Substitutions in an antibody Fv directed at HscB

The target is the co-chaperone protein HscB from Enterobacteriaceae.

Target sequence: MDYFTLFGLPAQYPIDLQALTIRFQDLQRQYHPDKFASGTQAEQLAAVSHSATINQAWQTLRHPLARAEYLLSLHGFDLASEQHTGTRHGVSDGTAGTARRAG

Starting Fv, numbered sequentially along each chain: VH: EVQLLESGGGLVQPGGSLRLSCAASGFIFSVMAMSWVRQAPGKGLEWVSAISSSGGSTYYADSVKGRFTISRDNSKNTLYLQMNSLRAEDTAVYYCAKDYFDGLPLDFWGQGTLVTVSS VL: DIVMTQSPDSLAVSLGERATINCKSSQSLSDSDDEINDLAWYQQKPGQPPKLLIYWDLPRDSGVPDRFSGSGSGTDFTLTISSLQAEDVAVYYCQQFYTYPYTFGQGTKVEIK

This is the structural model for those sequences.
């Protein structure tokens, strides 16, 4: 599932940021790991993994450069010079915020 | 239910040291970034420090850089603040707070622990 | 550091009337004009820790009363309490979470008139 489909948005560069933000908050309210703190280990792992995916999708689509790179990757272009079909994702080190995005 | 319980506050002379602890429960501690925020008596809020979920990244306000060290033990669900070279202006209630999730604002705060620095 | 400035420092409002709190940042809280701003609002009642009410102009969850709303653009932000209730007496803080160090406004004390 690509990030545009995740948010119910057309896969194009012009984006409705209000709709994106509202969808992101709705998805986070639905899947936030705190809602599963008393669940099984499998449920907790699934919630953390899904919430992290939602966050990465949002960070990718909310920023013009990252959005453009992601769109190119959907069409078979990879600016990092790697040969992959579809999207490329880094593994996040669950962060305290924004300063780590400079890379 | 989320609980954050700070401890280790007290009265200390200028130049002294204290170590604050924050015991966490009711959420998946190891995947949440954590912060310390302080509030001087009768004053507003000042963010002090943050640490990533793994402990791999740490961040400090300029007012405490070089004197305070944030750390965490994910096996004990505990956040720490080592405070060295304490000054009178460090007198405050120190709150432990967790992120809502990954780059989101501070969702839940403990009750705080009072640190008083005076001669 | 991003300076957050609140106004007024205090206000007194009759029960059921509108309370408006303003917050201004010294710089943009987003990477572009088309992005939502990384701003949060907290409520702190006497003797209690702060509670997160609003981020990105939306309530934290359904537990936040409908009378609380956030809005803003550029560097100017507003928290509105549409019909003040007795339990809303508190100090309110805005906070940017755009970049470290995170910074707070100085607070606005809301009282019953």
């Amino acid at each position: 599932m690509d990030y545009f489909t995740l948010f119910g948005l057309p896969a194009q560069y012009p984006i409705d940021l209000q709709a994106l933000t509202i969808r992101f908050q709705d998805l986070q309210r639905q899947y936030h790991p705190d809602k599963f703190a008393s669940g099984t280990q499998a449920e907790q792992l699934a919630a953390v993994s899904h919430s992290a995916t939602i966050n990465q999708a949002w960070q990718t689509l909310r920023h013009p450069l990252a959005r453009a790179e992601y769109l190119l990757s959907l069409h078979g272009f990879d600016l990092a010079s790697e040969q992959h079909t579809g999207t490329r994702h880094g593994v996040s080190d669950g962060t305290a915020g924004t300063a780590r995005r400079a890379g | 239910e989320v609980q954050l319980l700070e401890s280790g506050g007290g009265l200390v002379q200028p130049g002294g040291s204290l170590r604050l602890s924050c015991a966490a429960s009711g959420f998946i501690f190891s995947v949440m970034a954590m912060s310390w925020v302080r509030q001087a008596p009768g004053k507003g809020l000042e963010w002090v420090s943050a640490i990533s979920s793994s402990g791999g990244s740490t961040y400090y306000a300029d007012s405490v850089k070089g004197r305070f060290t944030i750390s965490r033990d994910n096996s004990k669900n505990t956040l720490y603040l080592q405070m060295n070279s304490l000054r009178a202006e460090d007198t405050a209630v120190y709150y432990c707070a967790k992120d809502y999730f990954d780059g989101l604002p501070l969702d839940f705060w403990g009750q705080g622990t009072l640190v008083t620095v005076s001669s | 550091d991003i300076v957050m400035t609140q106004s007024p420092d205090s206000l007194a409002v009759s029960l059921g009337e509108r309370a408006t709190i303003n917050c201004k940042s010294s710089q943009s809280l987003s990477d572009s004009d088309d992005e939502i701003n990384d701003l949060a609002w907290y409520q702190q009642k006497p003797g209690q820790p702060p509670k997160l009410l609003i981020y990105w102009d939306l309530p934290r969850d359904s537990g936040v009363p409908d009378r609380f709303s956030g809005s803003g653009s550029g560097t100017d932000f507003t928290l509105t309490i549409s019909s003040l209730q007795a339990e809303d007496v508190a100090v309110y803080y805005c906070q940017q979470f755009y970049t470290y160090p995170y910074t707070f406004g100085q607070g606005t004390k809301v009282e019953i008139k």

All structures and binding effects described here are computed predictions, not laboratory measurements.

Swap in VH Ala33Gly, in CDR-H1, and the Fv is predicted to bind much like the starting design. Neither residue keeps a steady contact with HscB, so removing the methyl group appears to cost the interface little. The starting sequence remains the working design.

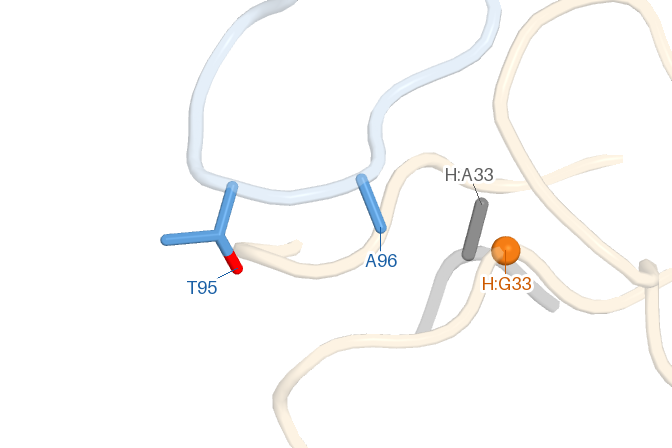
VH Ala33Gly near target Thr95 and Ala96, with the old side chain in gray, the new residue in orange and the target in blue. Dashes in these pictures mark polar contacts in a single prediction; a bond that most other predictions lack is treated as absent in the text.

VL Trp56Gln, in CDR-L2, is likely a wash for predicted binding. The indole lies against target Thr21, Phe24 and Trp58, whereas glutamine keeps only Trp58. The pose shifts, and VL Glu35 loses its hydrogen bond to target His63. The contacts do not explain why these losses are tolerated. The working design keeps tryptophan.

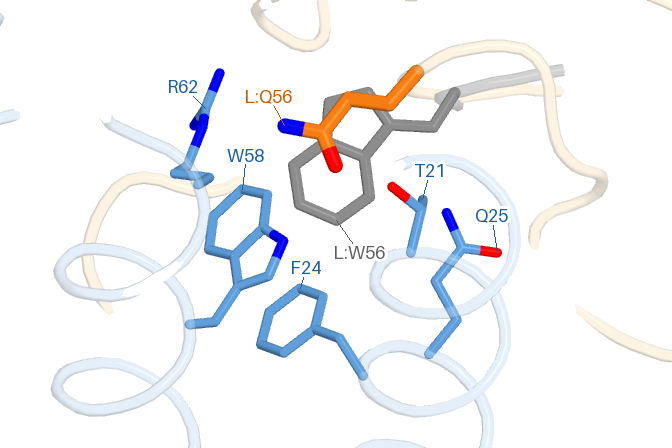
VL Trp56Gln with target Thr21, Phe24 and Trp58.

As for VH Ser54Glu, in CDR-H2, modelled binding is essentially unaffected. Serine hydrogen-bonds to target Asp93, while glutamate only grazes Gly94. Elsewhere, VL Ile36 gains a backbone hydrogen bond to target Arg62 and VL Asp38 a salt bridge to target Arg101, which may offset the loss. Serine stays.

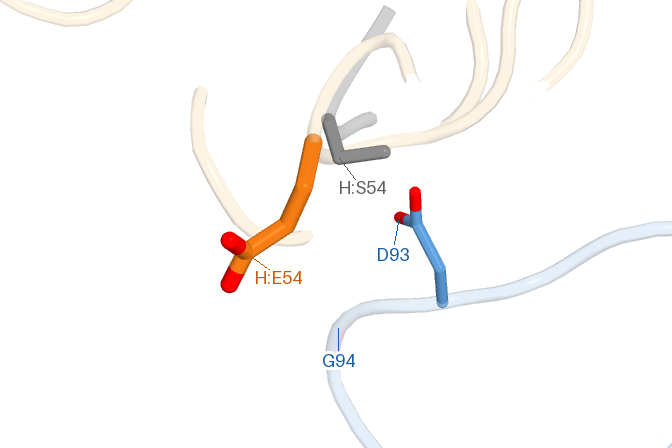
VH Ser54Glu beside target Asp93 and Gly94.

With VH Leu104Gln in CDR-H3 and VL Tyr100Phe in CDR-L3 in place, the target is predicted to be engaged better than by the working design. Glutamine preserves leucine's packing against target Phe24 while adding a polar amide. Phenylalanine gives up tyrosine's contact with target Ala96 and Gly97, but VL Ile36 gains packing against target Trp58 and a backbone hydrogen bond to Arg62. Neither substitution can be credited alone, and both enter the working design.

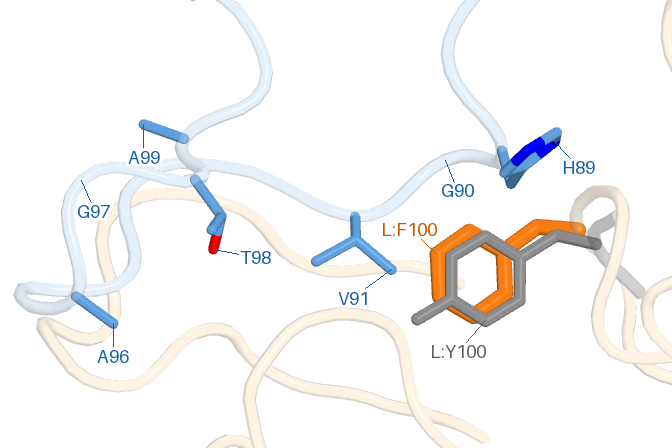
VL Tyr100Phe near the target loop containing Ala96 and Gly97.

The variant combining VH Tyr59Asn, in CDR-H2, with VL Trp56Gln underperforms the working design in computed binding. VH Tyr59 has no stable contact, and asparagine only brushes target Ala96 and Thr98. VL Gln56 keeps target Trp58 but loses Phe24, and the pose shifts again. VL Glu35 lets go of target His63 and Pro64, and gains such as a salt bridge from VL Asp31 to target Arg100 apparently fail to compensate. Since VL Trp56Gln was neutral earlier, the blame cannot be assigned to it alone. Both are dropped.

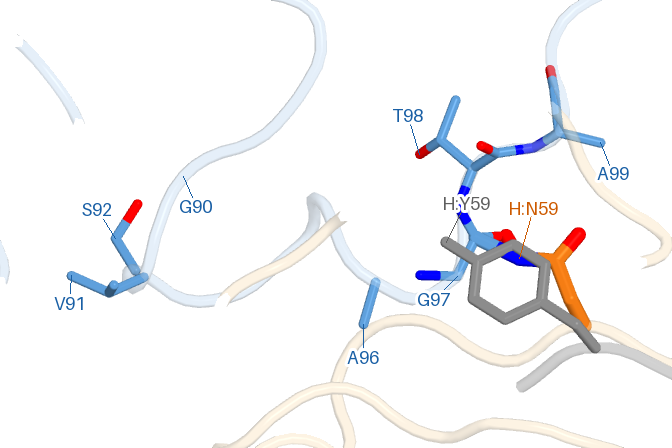
VH Tyr59Asn near the target loop containing Ala96 and Thr98.

Swap in VL Thr99Met, in CDR-L3, and the Fv ends up a stronger predicted binder. Threonine makes no lasting contact, but the longer, flexible methionine packs against target Arg101, plausibly using the hydrocarbon stretch of its side chain. VH Gln104 also gains a hydrogen bond to target Gln28, VL Asp31 pairs with target Arg100, and VL Phe100 settles against target Ala96. Methionine is carried forward.

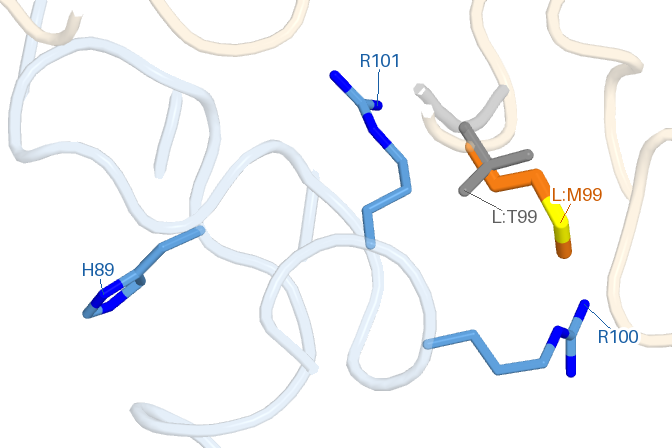
VL Thr99Met with target His89, Arg100 and Arg101.

VL Asp38Glu in CDR-L1, together with VL Phe97Ile in CDR-L3, is likely a large setback for predicted binding. Glutamate keeps the salt bridge to target Arg62 and adds Arg101, while isoleucine loses phenylalanine's faint contact with Arg101. However, the hydrogen bonds from VH Gln104 to target Gln28 and from VL Ile36 to target Arg62 disappear, as does VH Phe101's packing against target Ala52. An added salt bridge seems unable to pay for this wider disturbance, and neither substitution is kept.

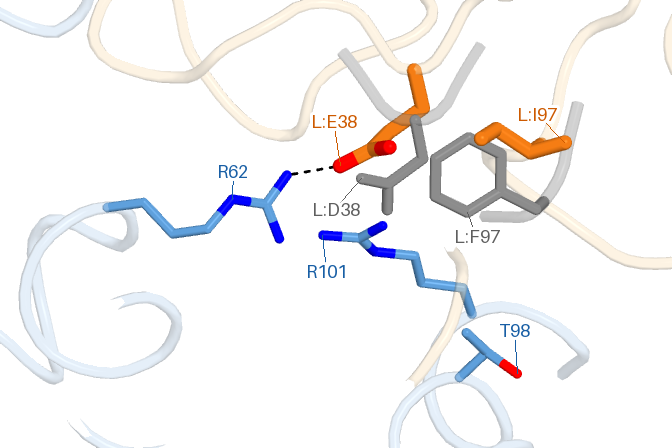
VL Asp38Glu and Phe97Ile with target Arg62, Thr98 and Arg101.

In the case of VH Asp107His, in CDR-H3, computed binding suffers badly. Aspartate sits close to target Asp34, an apparent repulsion that histidine removes without making a contact of its own. VL Trp56 gains target Thr21 but loses Arg62, and VH Phe101 leaves target Pro33. Aspartate may help shape CDR-H3 in a way that outweighs the like charges. It stays.

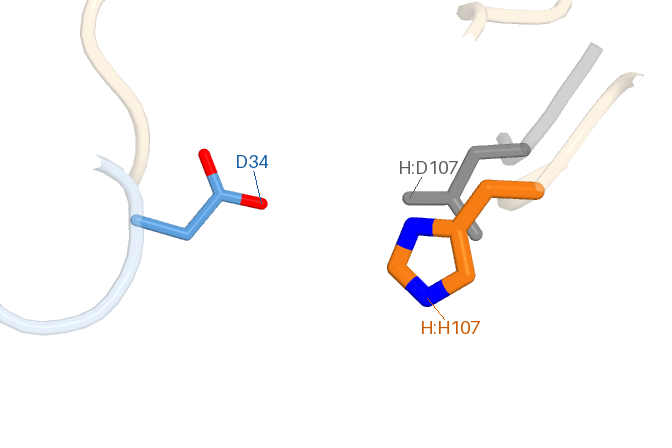
VH Asp107His near target Asp34.

With VL Arg60Phe in CDR-L2 and VL Tyr98Ala in CDR-L3, HscB is expected to be engaged better than by the working design. VL position 60 goes from grazing target Arg29 to forming a backbone hydrogen bond with it, perhaps helped by removing a positive charge beside another. Alanine lacks tyrosine's backbone hydrogen bond to target Arg101, but the framework residue VL Tyr55 gains packing and a backbone hydrogen bond with target Gln25. Both substitutions are adopted, their separate contributions unknown.

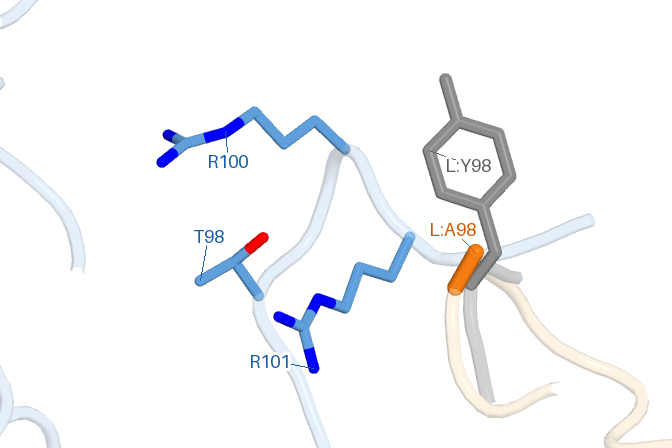
VL Tyr98Ala with target Thr98, Arg100 and Arg101.

The VH Asp107Tyr variant's predicted binding falls short of the working design's. Tyrosine removes the like charge near target Asp34 but hardly contacts it. Despite some new packing elsewhere, hydrogen bonds from VH Gln104 to target Asn55 and from VL Tyr55 to target Gln25 are lost. As with histidine, this suggests a structural role for aspartate, which is retained.

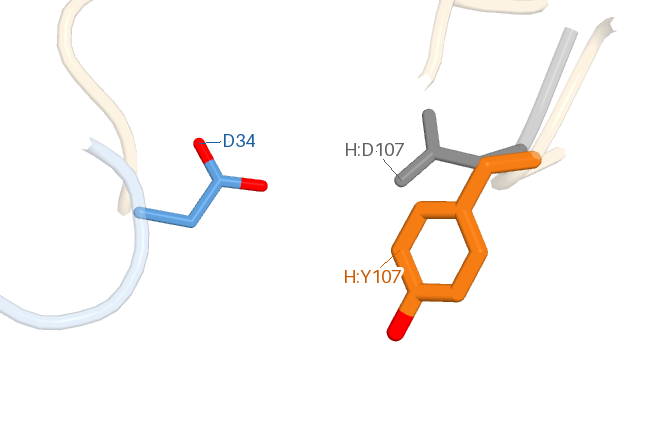
VH Asp107Tyr near target Asp34.

Swap in VH Leu106Phe, in CDR-H3, and the modelled Fv binds more strongly. Neither side chain holds a steady contact with HscB, so the contacts do not explain the gain. The larger ring might support the loop from within the antibody. Phenylalanine joins the working design.

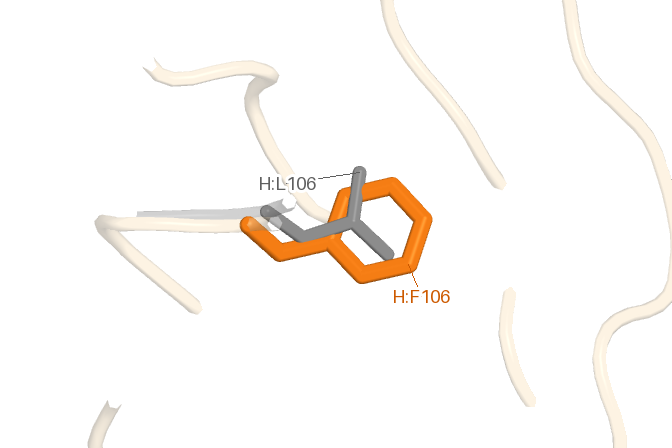
VH Leu106Phe, with no target residue close enough to draw.

VH Gly26Tyr, in CDR-H1, is predicted to be a wash. Glycine and tyrosine both merely skim target Ala37, so the ring seems to find nothing to pack against at this edge of the interface. The working design is unchanged.

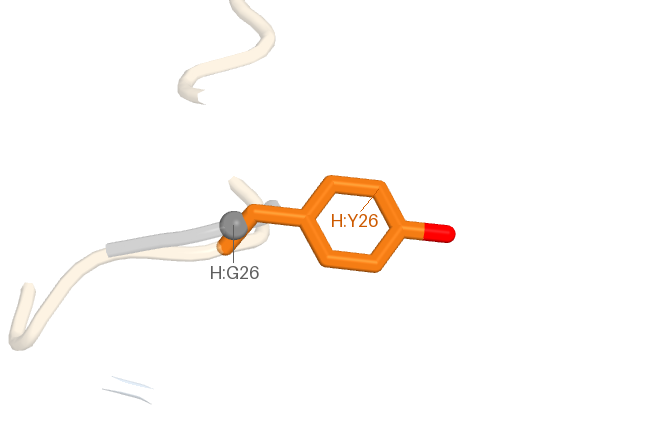
VH Gly26Tyr, with no target residue near enough to show.

When it comes to VH Phe27Leu in CDR-H1 plus VH Tyr100Trp in CDR-H3, predicted binding suffers greatly. Leucine, like phenylalanine, only brushes target Asp34 and Ala37. Tyrosine packs against target Gln28 and His32 and makes a backbone hydrogen bond to His32, whereas tryptophan lies against His32 and Pro33 without that bond. VH Gln104 and VL Tyr55 also lose their hydrogen bonds to target Gln28. The bulkier ring may disrupt this polar network, although its effect is not isolated. Both are discarded.

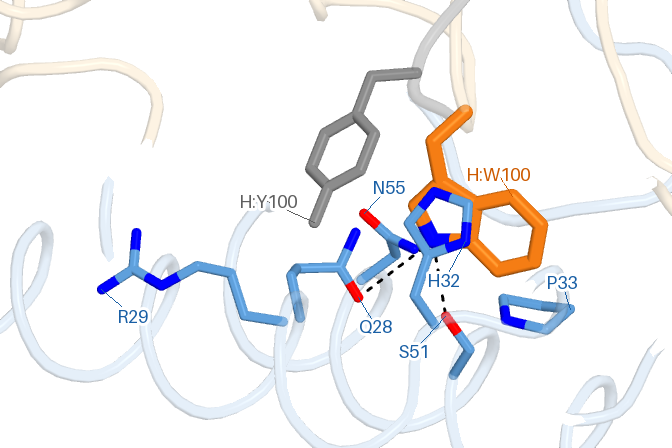
VH Tyr100Trp with target Gln28, His32 and Pro33.

With VH Gly26Ala in place, the target is predicted to be engaged about as well as by the working design. The marginal contact with target Ala37 persists, as it does with tyrosine, suggesting that side-chain size matters little here. Glycine stays.

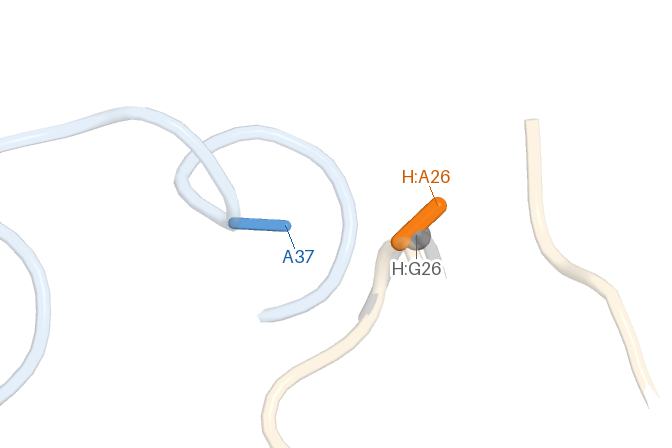
VH Gly26Ala near target Ala37.

The VL Asp34Tyr variant, altered in CDR-L1, underperforms the working design by a wide margin in computed binding. Both residues only graze target Leu17, Arg62 and Pro64, but VL Trp56 loses its packing against target Arg62 and VH Gln104 its hydrogen bond to target Asn55. The local contacts explain little, though a negative charge may be useful near that arginine. Aspartate is kept.

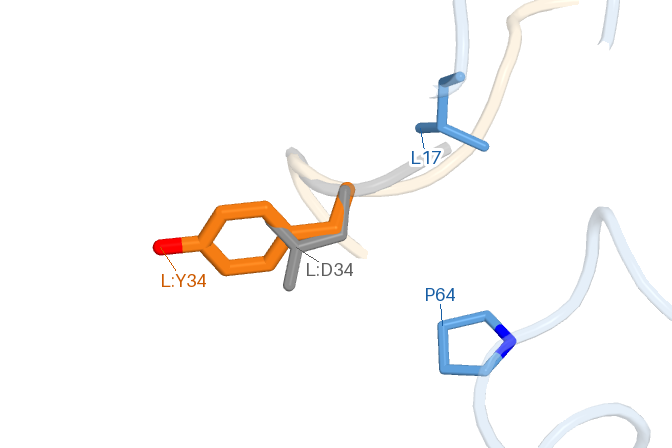
VL Asp34Tyr with target Leu17 and Pro64.

Swap in VH Tyr100Asn and VH Asp102Asn, both in CDR-H3, and the Fv ends up a far weaker predicted binder. VH Asn100 hydrogen-bonds to target His32 but lacks the ring's packing against Gln28 and His32. VH position 102 moves from target Gly94 to pack against Gln28 and Asn55 and hydrogen-bond with Ser51 and Asn55, while VH Gln104 loses its own bond to target Asn55. The new polar contacts seem a poor exchange for the original arrangement, though either substitution could be responsible. Neither is kept.

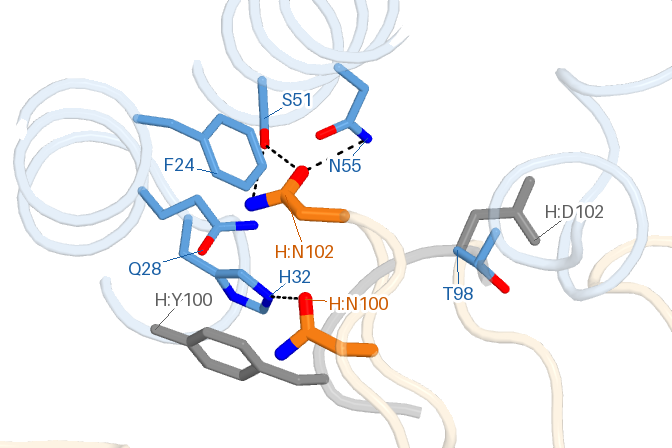
VH Tyr100Asn and Asp102Asn with target Gln28, His32, Ser51 and Asn55, the old binder laid onto the new pose.

VH Ser54Arg likely makes little difference to predicted binding. Serine's hydrogen bond to target Asp93 gives way to packing and a backbone hydrogen bond with the same residue. No salt bridge forms, and glutamate was also neutral here, so this position appears indifferent to charge. Serine remains.

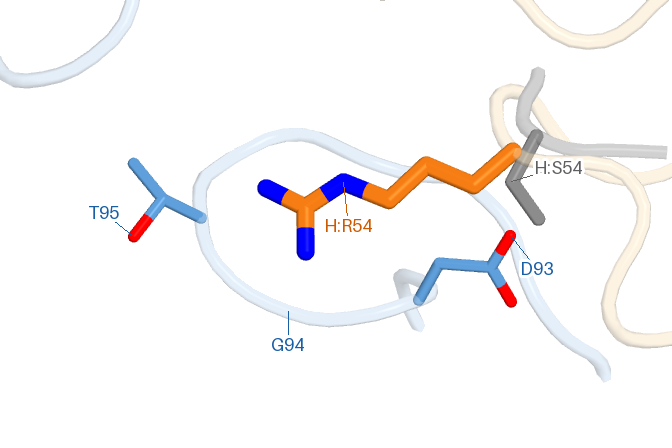
VH Ser54Arg with target Asp93, Gly94 and Thr95.

The best design overall carries VH Leu104Gln and Leu106Phe with VL Arg60Phe, Tyr98Ala, Thr99Met and Tyr100Phe. It is predicted to bind far better than the starting design, and its interface is modelled with confidence.

Final sequence: VH: EVQLLESGGGLVQPGGSLRLSCAASGFIFSVMAMSWVRQAPGKGLEWVSAISSSGGSTYYADSVKGRFTISRDNSKNTLYLQMNSLRAEDTAVYYCAKDYFDGQPFDFWGQGTLVTVSS VL: DIVMTQSPDSLAVSLGERATINCKSSQSLSDSDDEINDLAWYQQKPGQPPKLLIYWDLPFDSGVPDRFSGSGSGTDFTLTISSLQAEDVAVYYCQQFAMFPYTFGQGTKVEIK

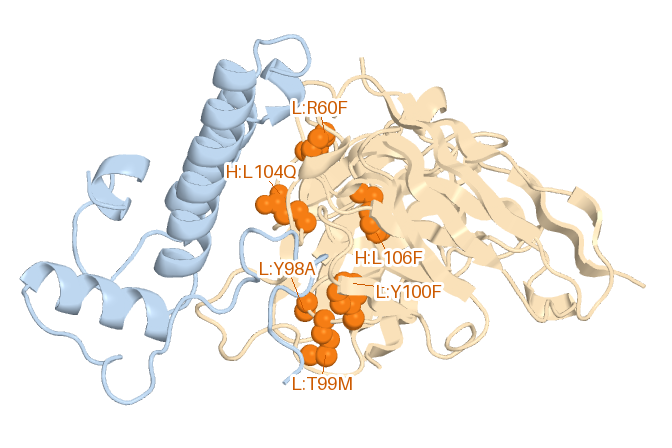
The final complex, with HscB in pale blue, the Fv in pale orange and side chains that differ from the start as orange spheres.

The predictions favor a binder that combines aromatic packing with hydrogen bonds along the HscB helices. In CDR-H3, that means VH Tyr100 against target Gln28 and His32, VH Phe101 against target Ser51, Ala52 and Asn55, and VH Gln104 bonding to target Gln28 and Asn55, with phenylalanine at VH position 106. Nearby, hydrophobic CDR-H1 residues cover target Pro33 and Val48, and VH Lys98 pairs with target Asp34.

On the VL side, the favored design sets nonpolar Ile36, Trp56 and Leu58 against the target surface around Leu17, Ile22, Phe24 and Trp58. VL Tyr55 hydrogen-bonds to target Gln25 and Gln28, and acidic VL Asp38 meets target Arg62. Methionine is preferred over threonine at VL position 99.

The predictions argue against replacing VH Asp107 or VL Asp34 with aromatic residues, and against the paired substitutions that alter VH Tyr100 or lengthen VL Asp38. VH positions 26, 33 and 54 tolerate the substitutions tried but offer no gain. Above all, they favor preserving the network around target Gln28, Asn55 and Arg62 over adding contacts at its expense.